# A helical minibinder against a Paenibacillus PemK/MazF toxin

The binder covered a surface of this type II toxin-antitoxin system toxin that ran from a short helix, across neighbouring strands and loops, to the C-terminal helix and tail. It was polar in the middle and more hydrophobic toward the tail.

Target sequence: MNILTDIKRGQVYYADLGTIPDIKKSSVQRGVRPVVIISNDINNKYSPTVNIVPLSTSQKKSMPMHVHLSKDLVGLDYDSIALCEQTSVLDKSSLSQHIITLGSDTMSKIENCIMMQYSIGI

Starting binder, 83 residues: DLAEYFAANNEALLLAHRFQRARRAGRPVDKDDIRRLQRLFEIYRALFEAMGGPASGTFESRLAAVLLDFFRRVLARYGPALH

Here is the predicted structure of the unmutated complex.
């Protein structure tokens, strides 16, 4: 088993999202997309799973629960959106390549966006 | 301890996601999720307070305060209907 051992909050990895039950299963090798690690580093060290926020390259999506990531500021190939309403759990084995590490300002925006979605009425 | 608190934060976040996903889909809230929340809520609240509550100022404590408030609202709305 090839498990990445230095996973930290704020890192962006390619991940195979075909392992998420509520996502379409057709794209195991084609469903690889970037994800941001949002789980804390105690979890990341000791748990076989991590919590993530997926990134999308959609250029026309604009929603309050999204954080825009400028490719030039963060070091991605494309401008991306962190889909904070789509948090989920992945096995570490679903992660492959570490792409970038987000700075504290960007992570603060993602954290606030995650918290905001639970401040709305039920 | 700290590791137990962080694990509770992650479980709480996942459970909160399940409630919001059901709401967005227009589906009724799963009664098993409500029962799971009832058991988690007291443990999570106790850990939150043991770690300094809102005064601690960490992301984990800010998240816990938000999630505990959200969970309180979920339990108020759906808890009485479990019988």
């Amino acid at each position: 088993m090839n498990i990445l051992t230095d996973i930290k909050r704020g890192q962006v990895y390619y991940a195979d999202l075909g392992t998420i039950p509520d996502i379409k299963k057709s794209s195991v090798q084609r469903g690889v997309r970037p994800v941001v690690i949002i789980s804390n580093d105690i979890n990341n060290k000791y748990s076989p799973t991590v919590n993530i926020v997926p990134l999308s390259t959609s250029q026309k999506k604009s929603m309050p629960m999204h954080v825009h990531l400028s490719k030039d500021l963060v070091g991605l190939d494309y401008d991306s959106i962190a889909l904070c309403e789509q948090t989920s759990v992945l096995d570490k084995s679903s992660l492959s390549q570490h792409i970038i590490t987000l700075g504290s300002d960007t992570m603060s925006k993602i954290e606030n966006c995650i918290m905001m979605q639970y401040s709305i009425g039920i | 301890d700290l590791a137990e608190y962080f694990a509770a934060n992650n479980e709480a976040l996942l459970l909160a996601h399940r409630f919001q996903r059901a709401r967005r889909a227009g589906r009724p809230v799963d009664k098993d999720d409500i029962r799971r929340l009832q058991r988690l809520f007291e443990i999570y609240r106790a850990l939150f307070e043991a770690m300094g509550g809102p005064a601690s100022g960490t992301f984990e404590s800010r998240l816990a305060a938000v999630l505990l408030d959200f969970f309180r609202r979920v339990l108020a709305r759906y808890g009485p209907a479990l019988h």

The binder's first helix stretched from target Ile42, past Asn51 and Val89, to Tyr118. Its third helix lay along target Met115, Tyr118 and Ile122. Each step applied one or more mutations to the running best. Every structure, and every gain, loss or tie reported here, was a computed estimate rather than a measurement.

## The third helix and the target's C-terminal end

Step 1 put valine in place of binder Arg62. Against the running best, it likely lost heavily on binding. Arg62 had packed against target Met115, while the variant could not be placed on the target with confidence. Arginine's long stem can serve as a hydrophobic surface, and short, branched valine may have lacked the reach.

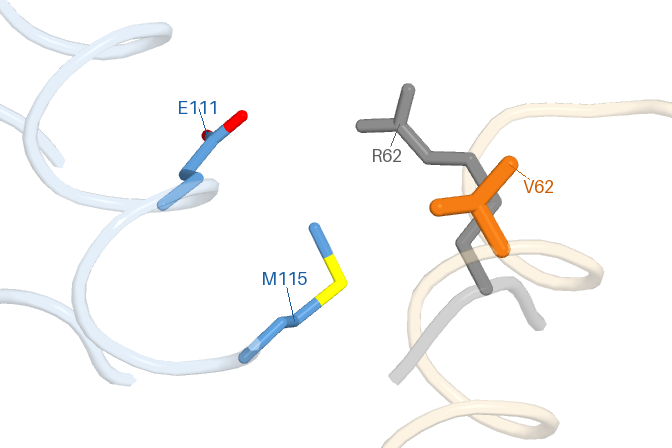
Valine in place of binder Arg62, laid onto the earlier pose near target Glu111 and Met115, with the old side chain gray, the new one orange and target residues blue. Only one of the repeated predictions is pictured each time, with dashes for its possible hydrogen bonds; the description keeps to bonds found in a majority of the models.

Step 2 introduced asparagine in place of binder Glu60, isoleucine in place of Val66 and tyrosine in place of Leu67. The predicted interaction with the target suffered badly. Glu60 had formed a salt bridge with target Arg9, Val66 had rested on target Met115 and Tyr118, and Leu67 had also met Tyr118. No reliable pose emerged, so the lost charge could not be separated from possible crowding by the larger side chains.

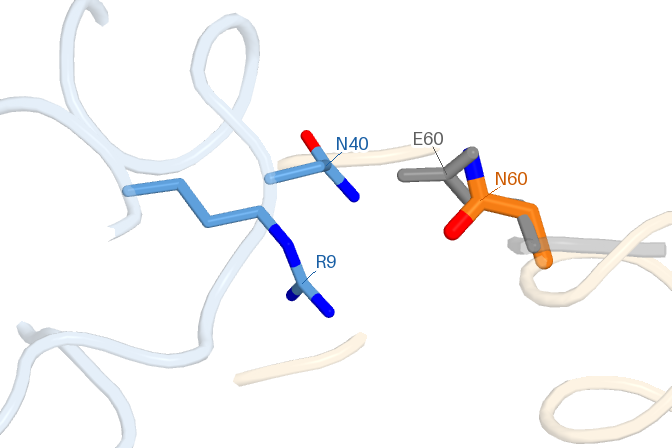
Asparagine in place of binder Glu60, shown with target Arg9 and Asn40.

Step 3 used valine in place of binder Ala3, tyrosine in place of Arg23 and tryptophan in place of Val74. Compared with the running best, predicted binding was worse. Trp74 kept valine's contact with target Ile122, Tyr23 moved from Ile122 to Gly121, and Val3 lost alanine's faint touch on target Ile42. Binder Arg77 gained packing on Ile122, but Phe70 lost it, and binder His17 and Arg24 gave up hydrogen bonds. The added rings may have disturbed the fit around the tail.

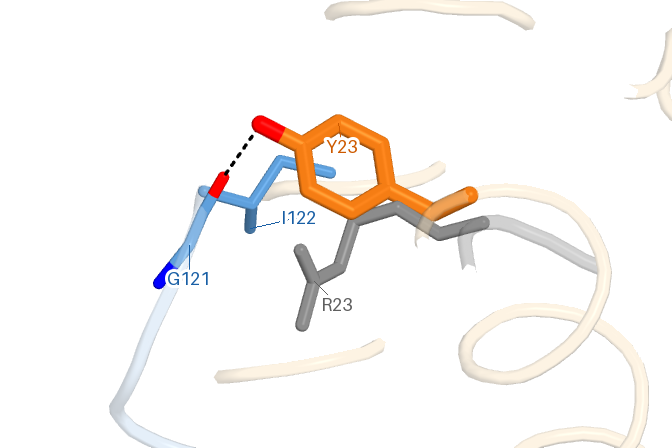
Tyrosine in place of binder Arg23, shown with target Gly121 and Ile122.

Step 4 placed isoleucine in place of binder Leu67. The change left predicted affinity essentially unaltered, and leucine stayed. Both side chains packed against target Tyr118, suggesting that the ring accepted either shape of a similarly sized hydrophobic partner.

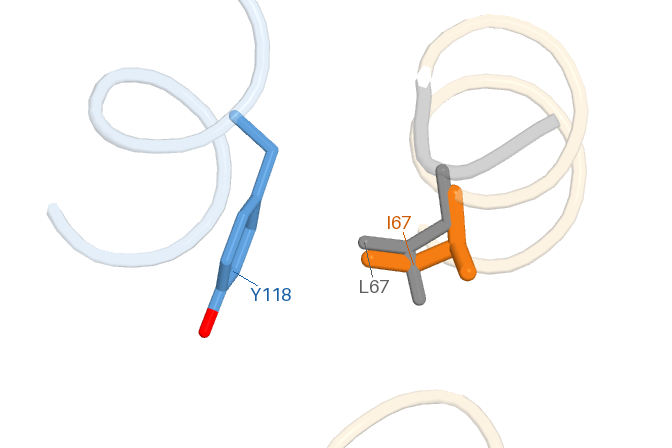
Isoleucine in place of binder Leu67, beside target Tyr118.

Step 5 tried lysine in place of binder Leu63. The variant's modelled grip was far looser than before, and its position on the target was uncertain. Leu63 had only grazed target Met115, so its direct contact hardly explained the loss. Burying a charge is costly, and lysine may have upset the hydrophobic face of the third helix.

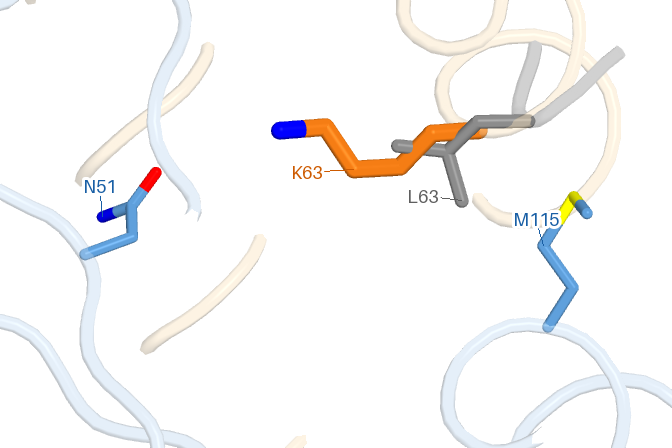
Lysine in place of binder Leu63, shown with target Asn51 and Met115.

## Both helices, from Ile42 to the tail

Step 6 combined lysine in place of binder Asn9, glutamate in place of Arg39 and tyrosine in place of Phe70. Against the running best, the combination likely won by a wide margin and was carried forward. Asn9 had made no steady contact, whereas the longer Lys9 hydrogen-bonded to target Asn51. Tyr70 kept the packing on target Tyr118 and Ile122 and added Gly121, while position 39 stayed off the interface.

The pose also shifted. Binder Asn10 gained a hydrogen bond to target Thr49 and packing on Val89, and binder Ala16 left target Tyr118. A better fit to the polar middle was a plausible cause of the gain, but no single mutation could be credited.

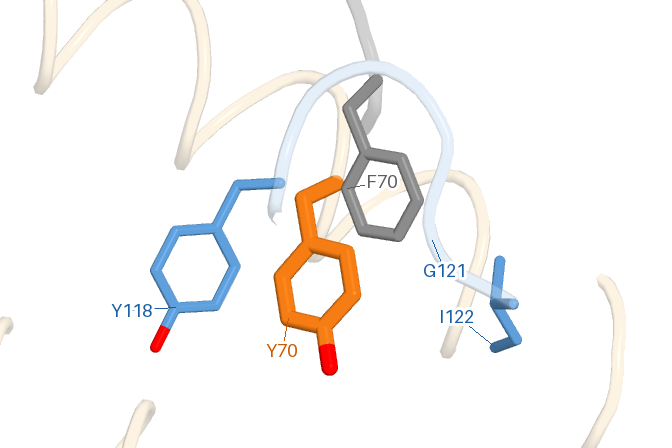
Tyrosine in place of binder Phe70, among target Tyr118, Gly121 and Ile122.

Step 7 put alanine in place of binder Val66. The computed interaction suffered greatly. Valine had touched target Met115, Tyr118 and Ser119, but alanine reached only Met115, and binder Arg73 lost a hydrogen bond to the backbone of target Gly121. In this design, valine's extra methyl groups appeared to help seat the third helix.

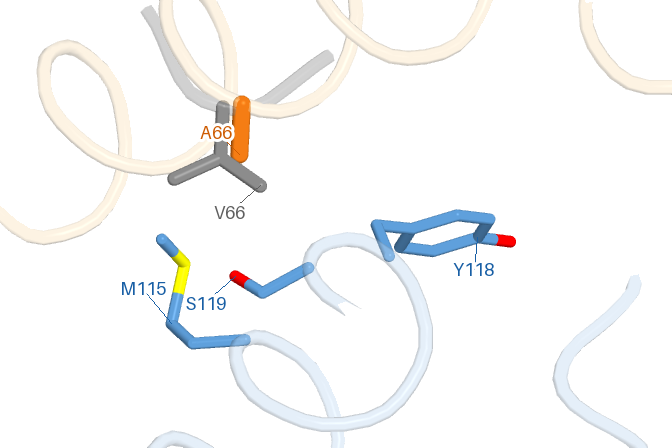
Alanine in place of binder Val66, facing target Met115, Tyr118 and Ser119.

Step 8 brought in lysine in place of binder Leu2, isoleucine in place of Phe6 and, again, alanine in place of Val66. Predicted binding came out far below the running best, with no dependable pose. Leu2 had brushed target Ile42, and the ring of Phe6 had covered target Asn40, Ile42 and Asn43. Since alanine alone had been damaging in this background, the step said little about the other mutations.

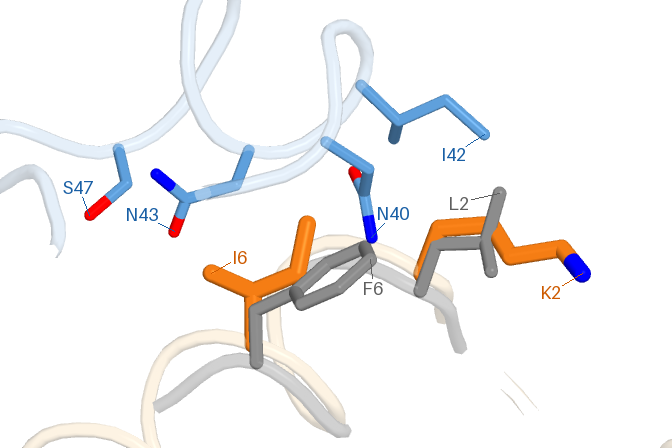
Isoleucine in place of binder Phe6 and lysine in place of Leu2, near target Asn40, Ile42, Asn43 and Ser47.

Step 9 used valine in place of binder Leu14, threonine in place of Leu63 and methionine in place of Leu67. Together they sharply decreased predicted affinity, and the complex could not be modelled with confidence. The leucines had packed on target Val89, Met115 and Tyr118, respectively. Shortening positions 14 and 63 may have removed needed hydrophobic surface, although the individual effects were unresolved.

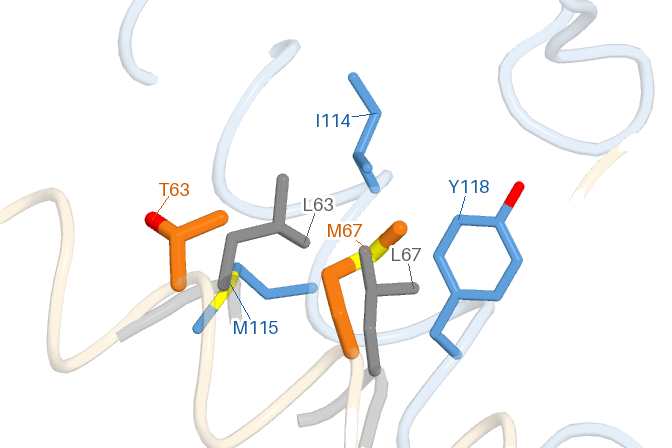
Threonine in place of binder Leu63 and methionine in place of Leu67, laid onto the earlier pose by target Ile114, Met115 and Tyr118.

## The first helix and the surface around Asn51 and Tyr118

Step 10 placed leucine in place of binder Gln20. The modelled grip was tighter than before, and the variant became the running best. Gln20 had no steady contact by this stage, whereas leucine packed against target Gln117 and Tyr118. A nonpolar side chain probably suited the tyrosine ring and glutamine stem better than an unpaired amide did. Nearby, binder Leu13 traded target Val89 and Tyr118 for Asn51 and Thr87. Binder Phe6 gained target Ser47, and binder Asn10 lost its hydrogen bond to target Asn43.

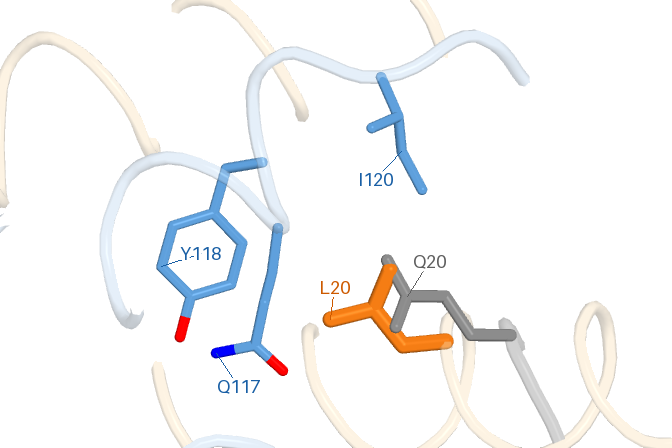
Leucine in place of binder Gln20, with the old binder laid onto the new pose beside target Gln117, Tyr118 and Ile120.

Step 11 combined glutamine in place of binder Asn10, tryptophan in place of Leu13 and phenylalanine in place of Arg62. Against the running best, this set likely lost by a large margin. The binder took a different pose, with Trp13 on target Met65, Cys113 and Met116, away from leucine's site at Asn51 and Thr87. Gln10 kept neither asparagine's hydrogen bonds to target Thr49 and Asn51 nor its packing on Val89, and Phe62 made no steady contact. The larger side chains at 10 and 13 may not have fitted the original site.

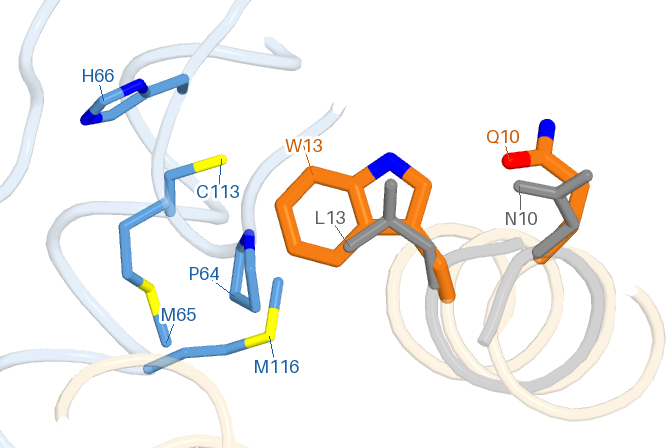
Tryptophan in place of binder Leu13 and glutamine in place of Asn10, with the old binder laid onto the new pose near target Pro64, Met65, His66, Cys113 and Met116.

Step 12 tried isoleucine in place of binder Leu2. The predicted interaction was largely unaffected, and leucine was retained. Packing on target Ile42 faded to a light touch, and binder Arg73 lost a hydrogen bond to the backbone of target Ile120. Position 2 seemed peripheral enough to tolerate the swap.

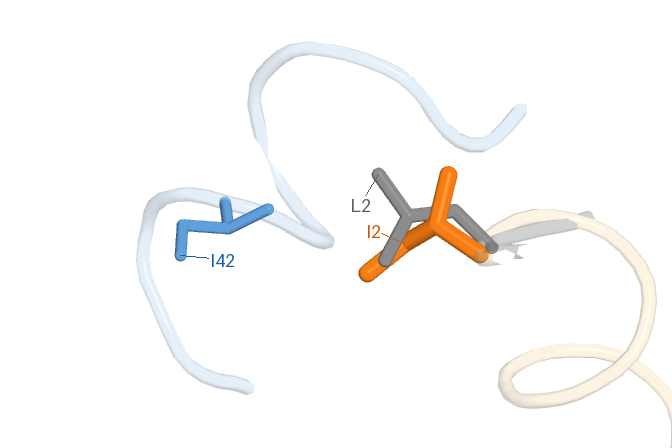
Isoleucine in place of binder Leu2, next to target Ile42.

Step 13 introduced lysine in place of binder Leu13, lysine in place of Ala16 and glutamate in place of Arg62. Relative to the running best, computed binding was far worse, and no pose was trustworthy. The original residues had packed on target Asn51 and Thr87, on Tyr118, and on Met115, respectively. The lysines brought charge into uncharged packing sites, while Glu62 may have been repelled by target Glu111. Any of these could have contributed.

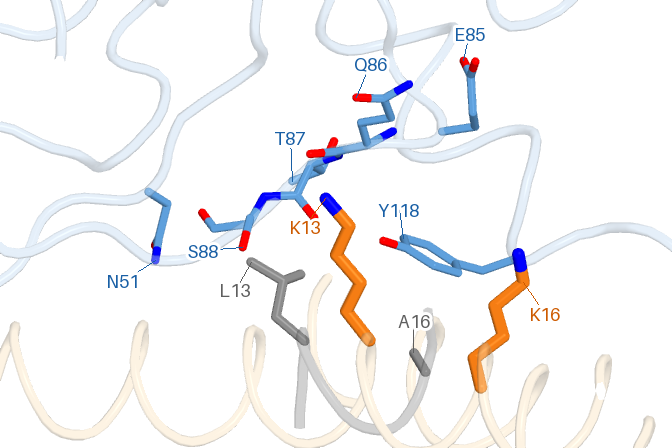
Lysines in place of binder Leu13 and Ala16, laid onto the earlier pose near target Asn51, Glu85, Gln86, Thr87, Ser88 and Tyr118.

## Along the Met115 and Tyr118 helix

Step 14 put tyrosine in place of binder Phe59. The change greatly decreased predicted affinity and left the pose unresolved. Phe59 had nestled among target Ile38, Glu111 and Met115. Tyrosine differs only by a hydroxyl, which suggested that this site had no room or hydrogen-bond partner for a polar tip.

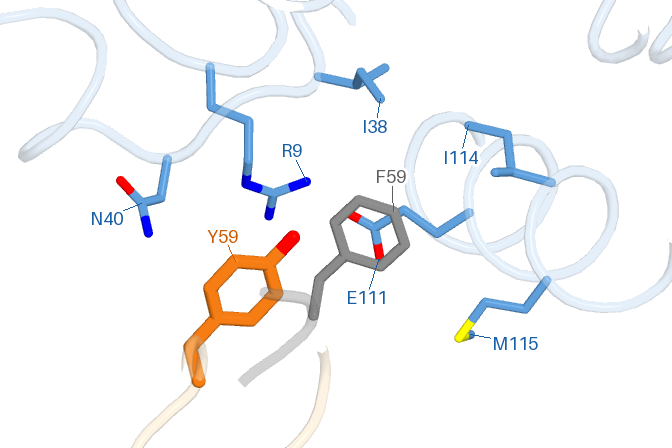
Tyrosine in place of binder Phe59, laid onto the earlier pose among target Arg9, Ile38, Asn40, Glu111, Ile114 and Met115.

Step 15 used lysine in place of binder His17, lysine in place of Leu20 and glutamate in place of Ala50. The expected grip was much looser than before, with no convincing placement. His17 had hydrogen-bonded to target Tyr118 and the backbone of Glu85, packing on both and on Thr87. Flexible lysine was unlikely to reproduce that ring's geometry, and Lys20 put a charge where leucine had helped. Ala50 had been off the interface, though a contribution from its replacement could not be excluded.

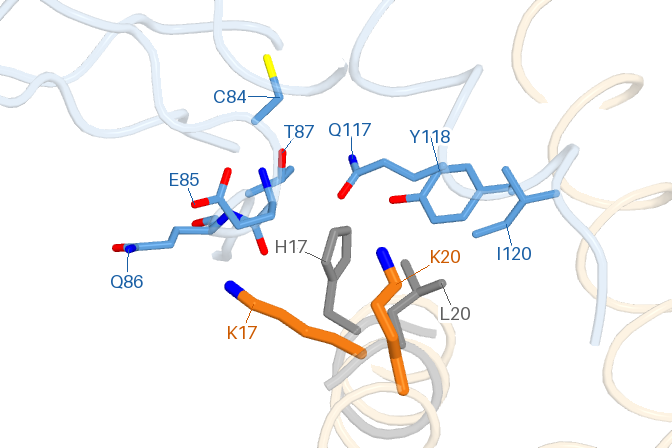
Lysines in place of binder His17 and Leu20, laid onto the earlier pose by target Cys84, Glu85, Gln86, Thr87, Gln117, Tyr118 and Ile120.

Step 16 returned to alanine in place of binder Val66, now with Leu20 present. Against the running best, it likely tied on binding and was not kept. Here valine had touched only target Tyr118, while alanine met both Met115 and Tyr118. Binder Arg62 gained a salt bridge with target Glu111, although binder Ala16 and Arg23 lost contacts. The contrast with step 7 suggested that the value of Val66 depended on how the rest of the binder was seated.

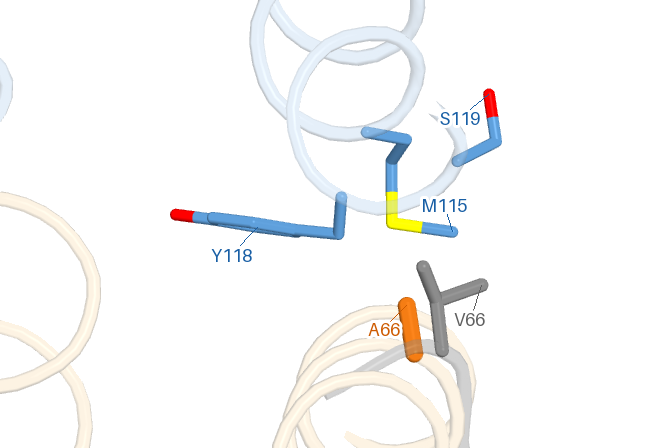
Alanine in place of binder Val66, shown with target Met115, Tyr118 and Ser119.

## The tail and the length of the first helix

Step 17 combined leucine in place of binder Arg23, glycine in place of Ala64 and phenylalanine in place of Tyr70. The predicted interaction benefited, and all three were carried forward. Leu23 kept only the packing on target Ile120, giving up arginine's packing on Ile122 and its hydrogen bonds to the tail backbone. The restored Phe70 added Ile120 to its contacts with target Tyr118 and Ile122, and position 64 remained off the interface.

Elsewhere, binder Leu2 and Phe6 gained target Tyr46 and binder Arg24 gained target Met65, while binder Glu60, Val66 and Arg73 lost some packing. Hydrophobic cover of Ile120 may have outweighed the lost bonds, but no mutation was isolated.

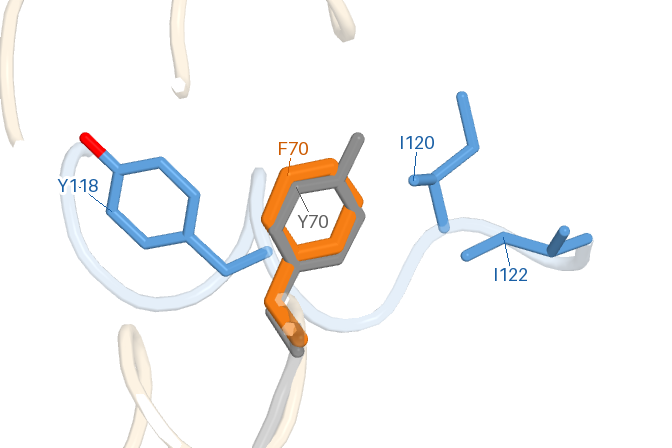
Phenylalanine in place of binder Tyr70, against target Tyr118, Ile120 and Ile122.

Step 18 tried isoleucine in place of binder Phe6, phenylalanine in place of Leu13 and tyrosine in place of Phe70. Set beside the running best, predicted binding was much worse. Ile6 kept target Asn43 and Ser47 but lost Ile42 and Tyr46. Phe13 had the same partners as leucine, yet binder His17 stopped packing on target Glu85 and Thr87, perhaps displaced by the new ring. Tyr70 and binder Leu23 both left target Ile120. Tyrosine at 70 had also been part of the gain in step 6, so it was not clearly responsible.

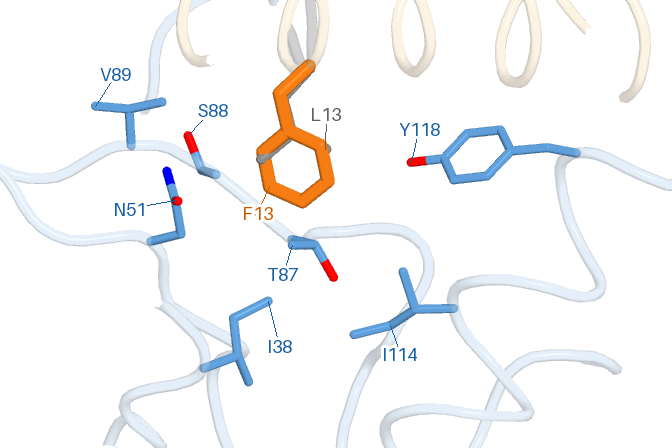
Phenylalanine in place of binder Leu13, among target Ile38, Asn51, Thr87, Ser88, Val89, Ile114 and Tyr118.

Step 19 introduced threonine in place of binder Phe6, isoleucine in place of Leu20 and histidine in place of Arg24. The set steeply decreased computed affinity and gave no settled pose. Phe6 had spread across target Ile42, Asn43, Tyr46 and Ser47, and Leu20 across Gln117 and Tyr118. Arg24 had packed on target Met65 and Gln117 and hydrogen-bonded to the latter. Threonine and histidine probably lacked the reach for those contacts, while isoleucine's effect remained unknown.

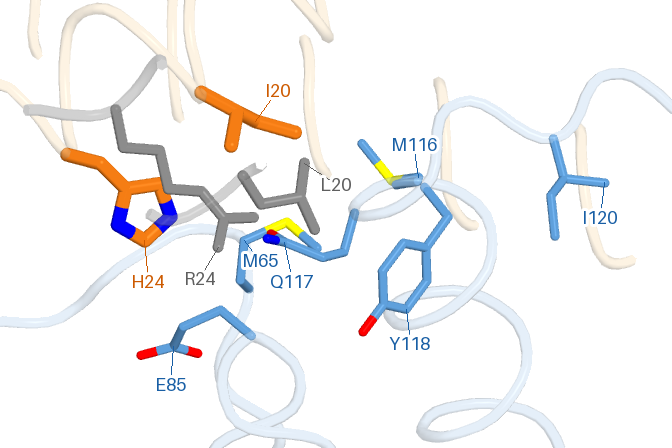
Histidine in place of binder Arg24 and isoleucine in place of Leu20, near target Met65, Glu85, Met116, Gln117, Tyr118 and Ile120.

## The whole interface

The best design overall came from step 17. It had a confidently modelled interface and was predicted to bind far better than the start, from which it differed at binder Lys9, Leu20, Leu23, Glu39 and Gly64.

Final binder: DLAEYFAAKNEALLLAHRFLRALRAGRPVDKDDIRRLQELFEIYRALFEAMGGPASGTFESRLGAVLLDFFRRVLARYGPALH

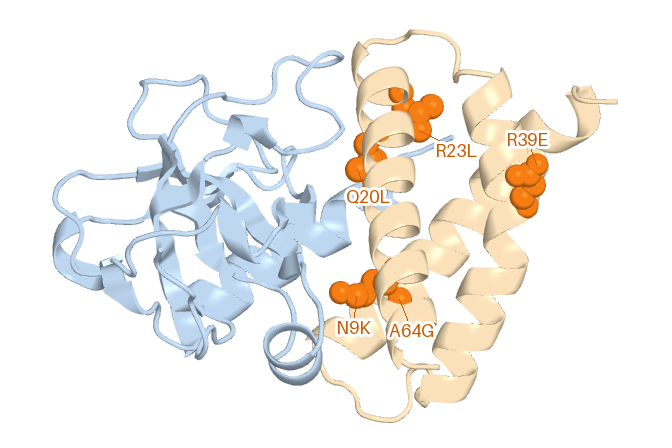
The final complex, with the target pale blue, the binder pale orange and side chains that differ from the start as orange spheres.

The predictions favored hydrophobic cover for the target's C-terminal helix and tail. Binder Ala16, Leu20, Leu63, Leu67 and Phe70 surrounded target Tyr118, and Leu20 was the only gain traced to a single mutation. Binder Phe59, Arg62 and Val66 lay on target Met115, while binder Leu23, Phe70, Val74 and Tyr78 covered target Ile120 or Ile122. At the opposite end, the favored designs kept a broad ring at binder position 6, finally against target Ile42 and Tyr46.

In the polar middle, the predictions favored well-placed hydrogen bonds: binder Lys9 and Asn10 around target Asn51, His17 between target Glu85 and Tyr118, and Arg24 at target Gln117. Leucines at binder positions 13 and 14 packed alongside them.

Isoleucine was tolerated at binder positions 2 and 67, and alanine at 66 only once Leu20 was present. The clearest things to avoid, by these predictions, were a hydroxyl on the ring at 59, valine at 62 and lysine at 63. Combinations that replaced Phe6, enlarged Leu13 or added lysines at 13, 16, 17 or 20 were also disfavored, though the share of each mutation remained uncertain.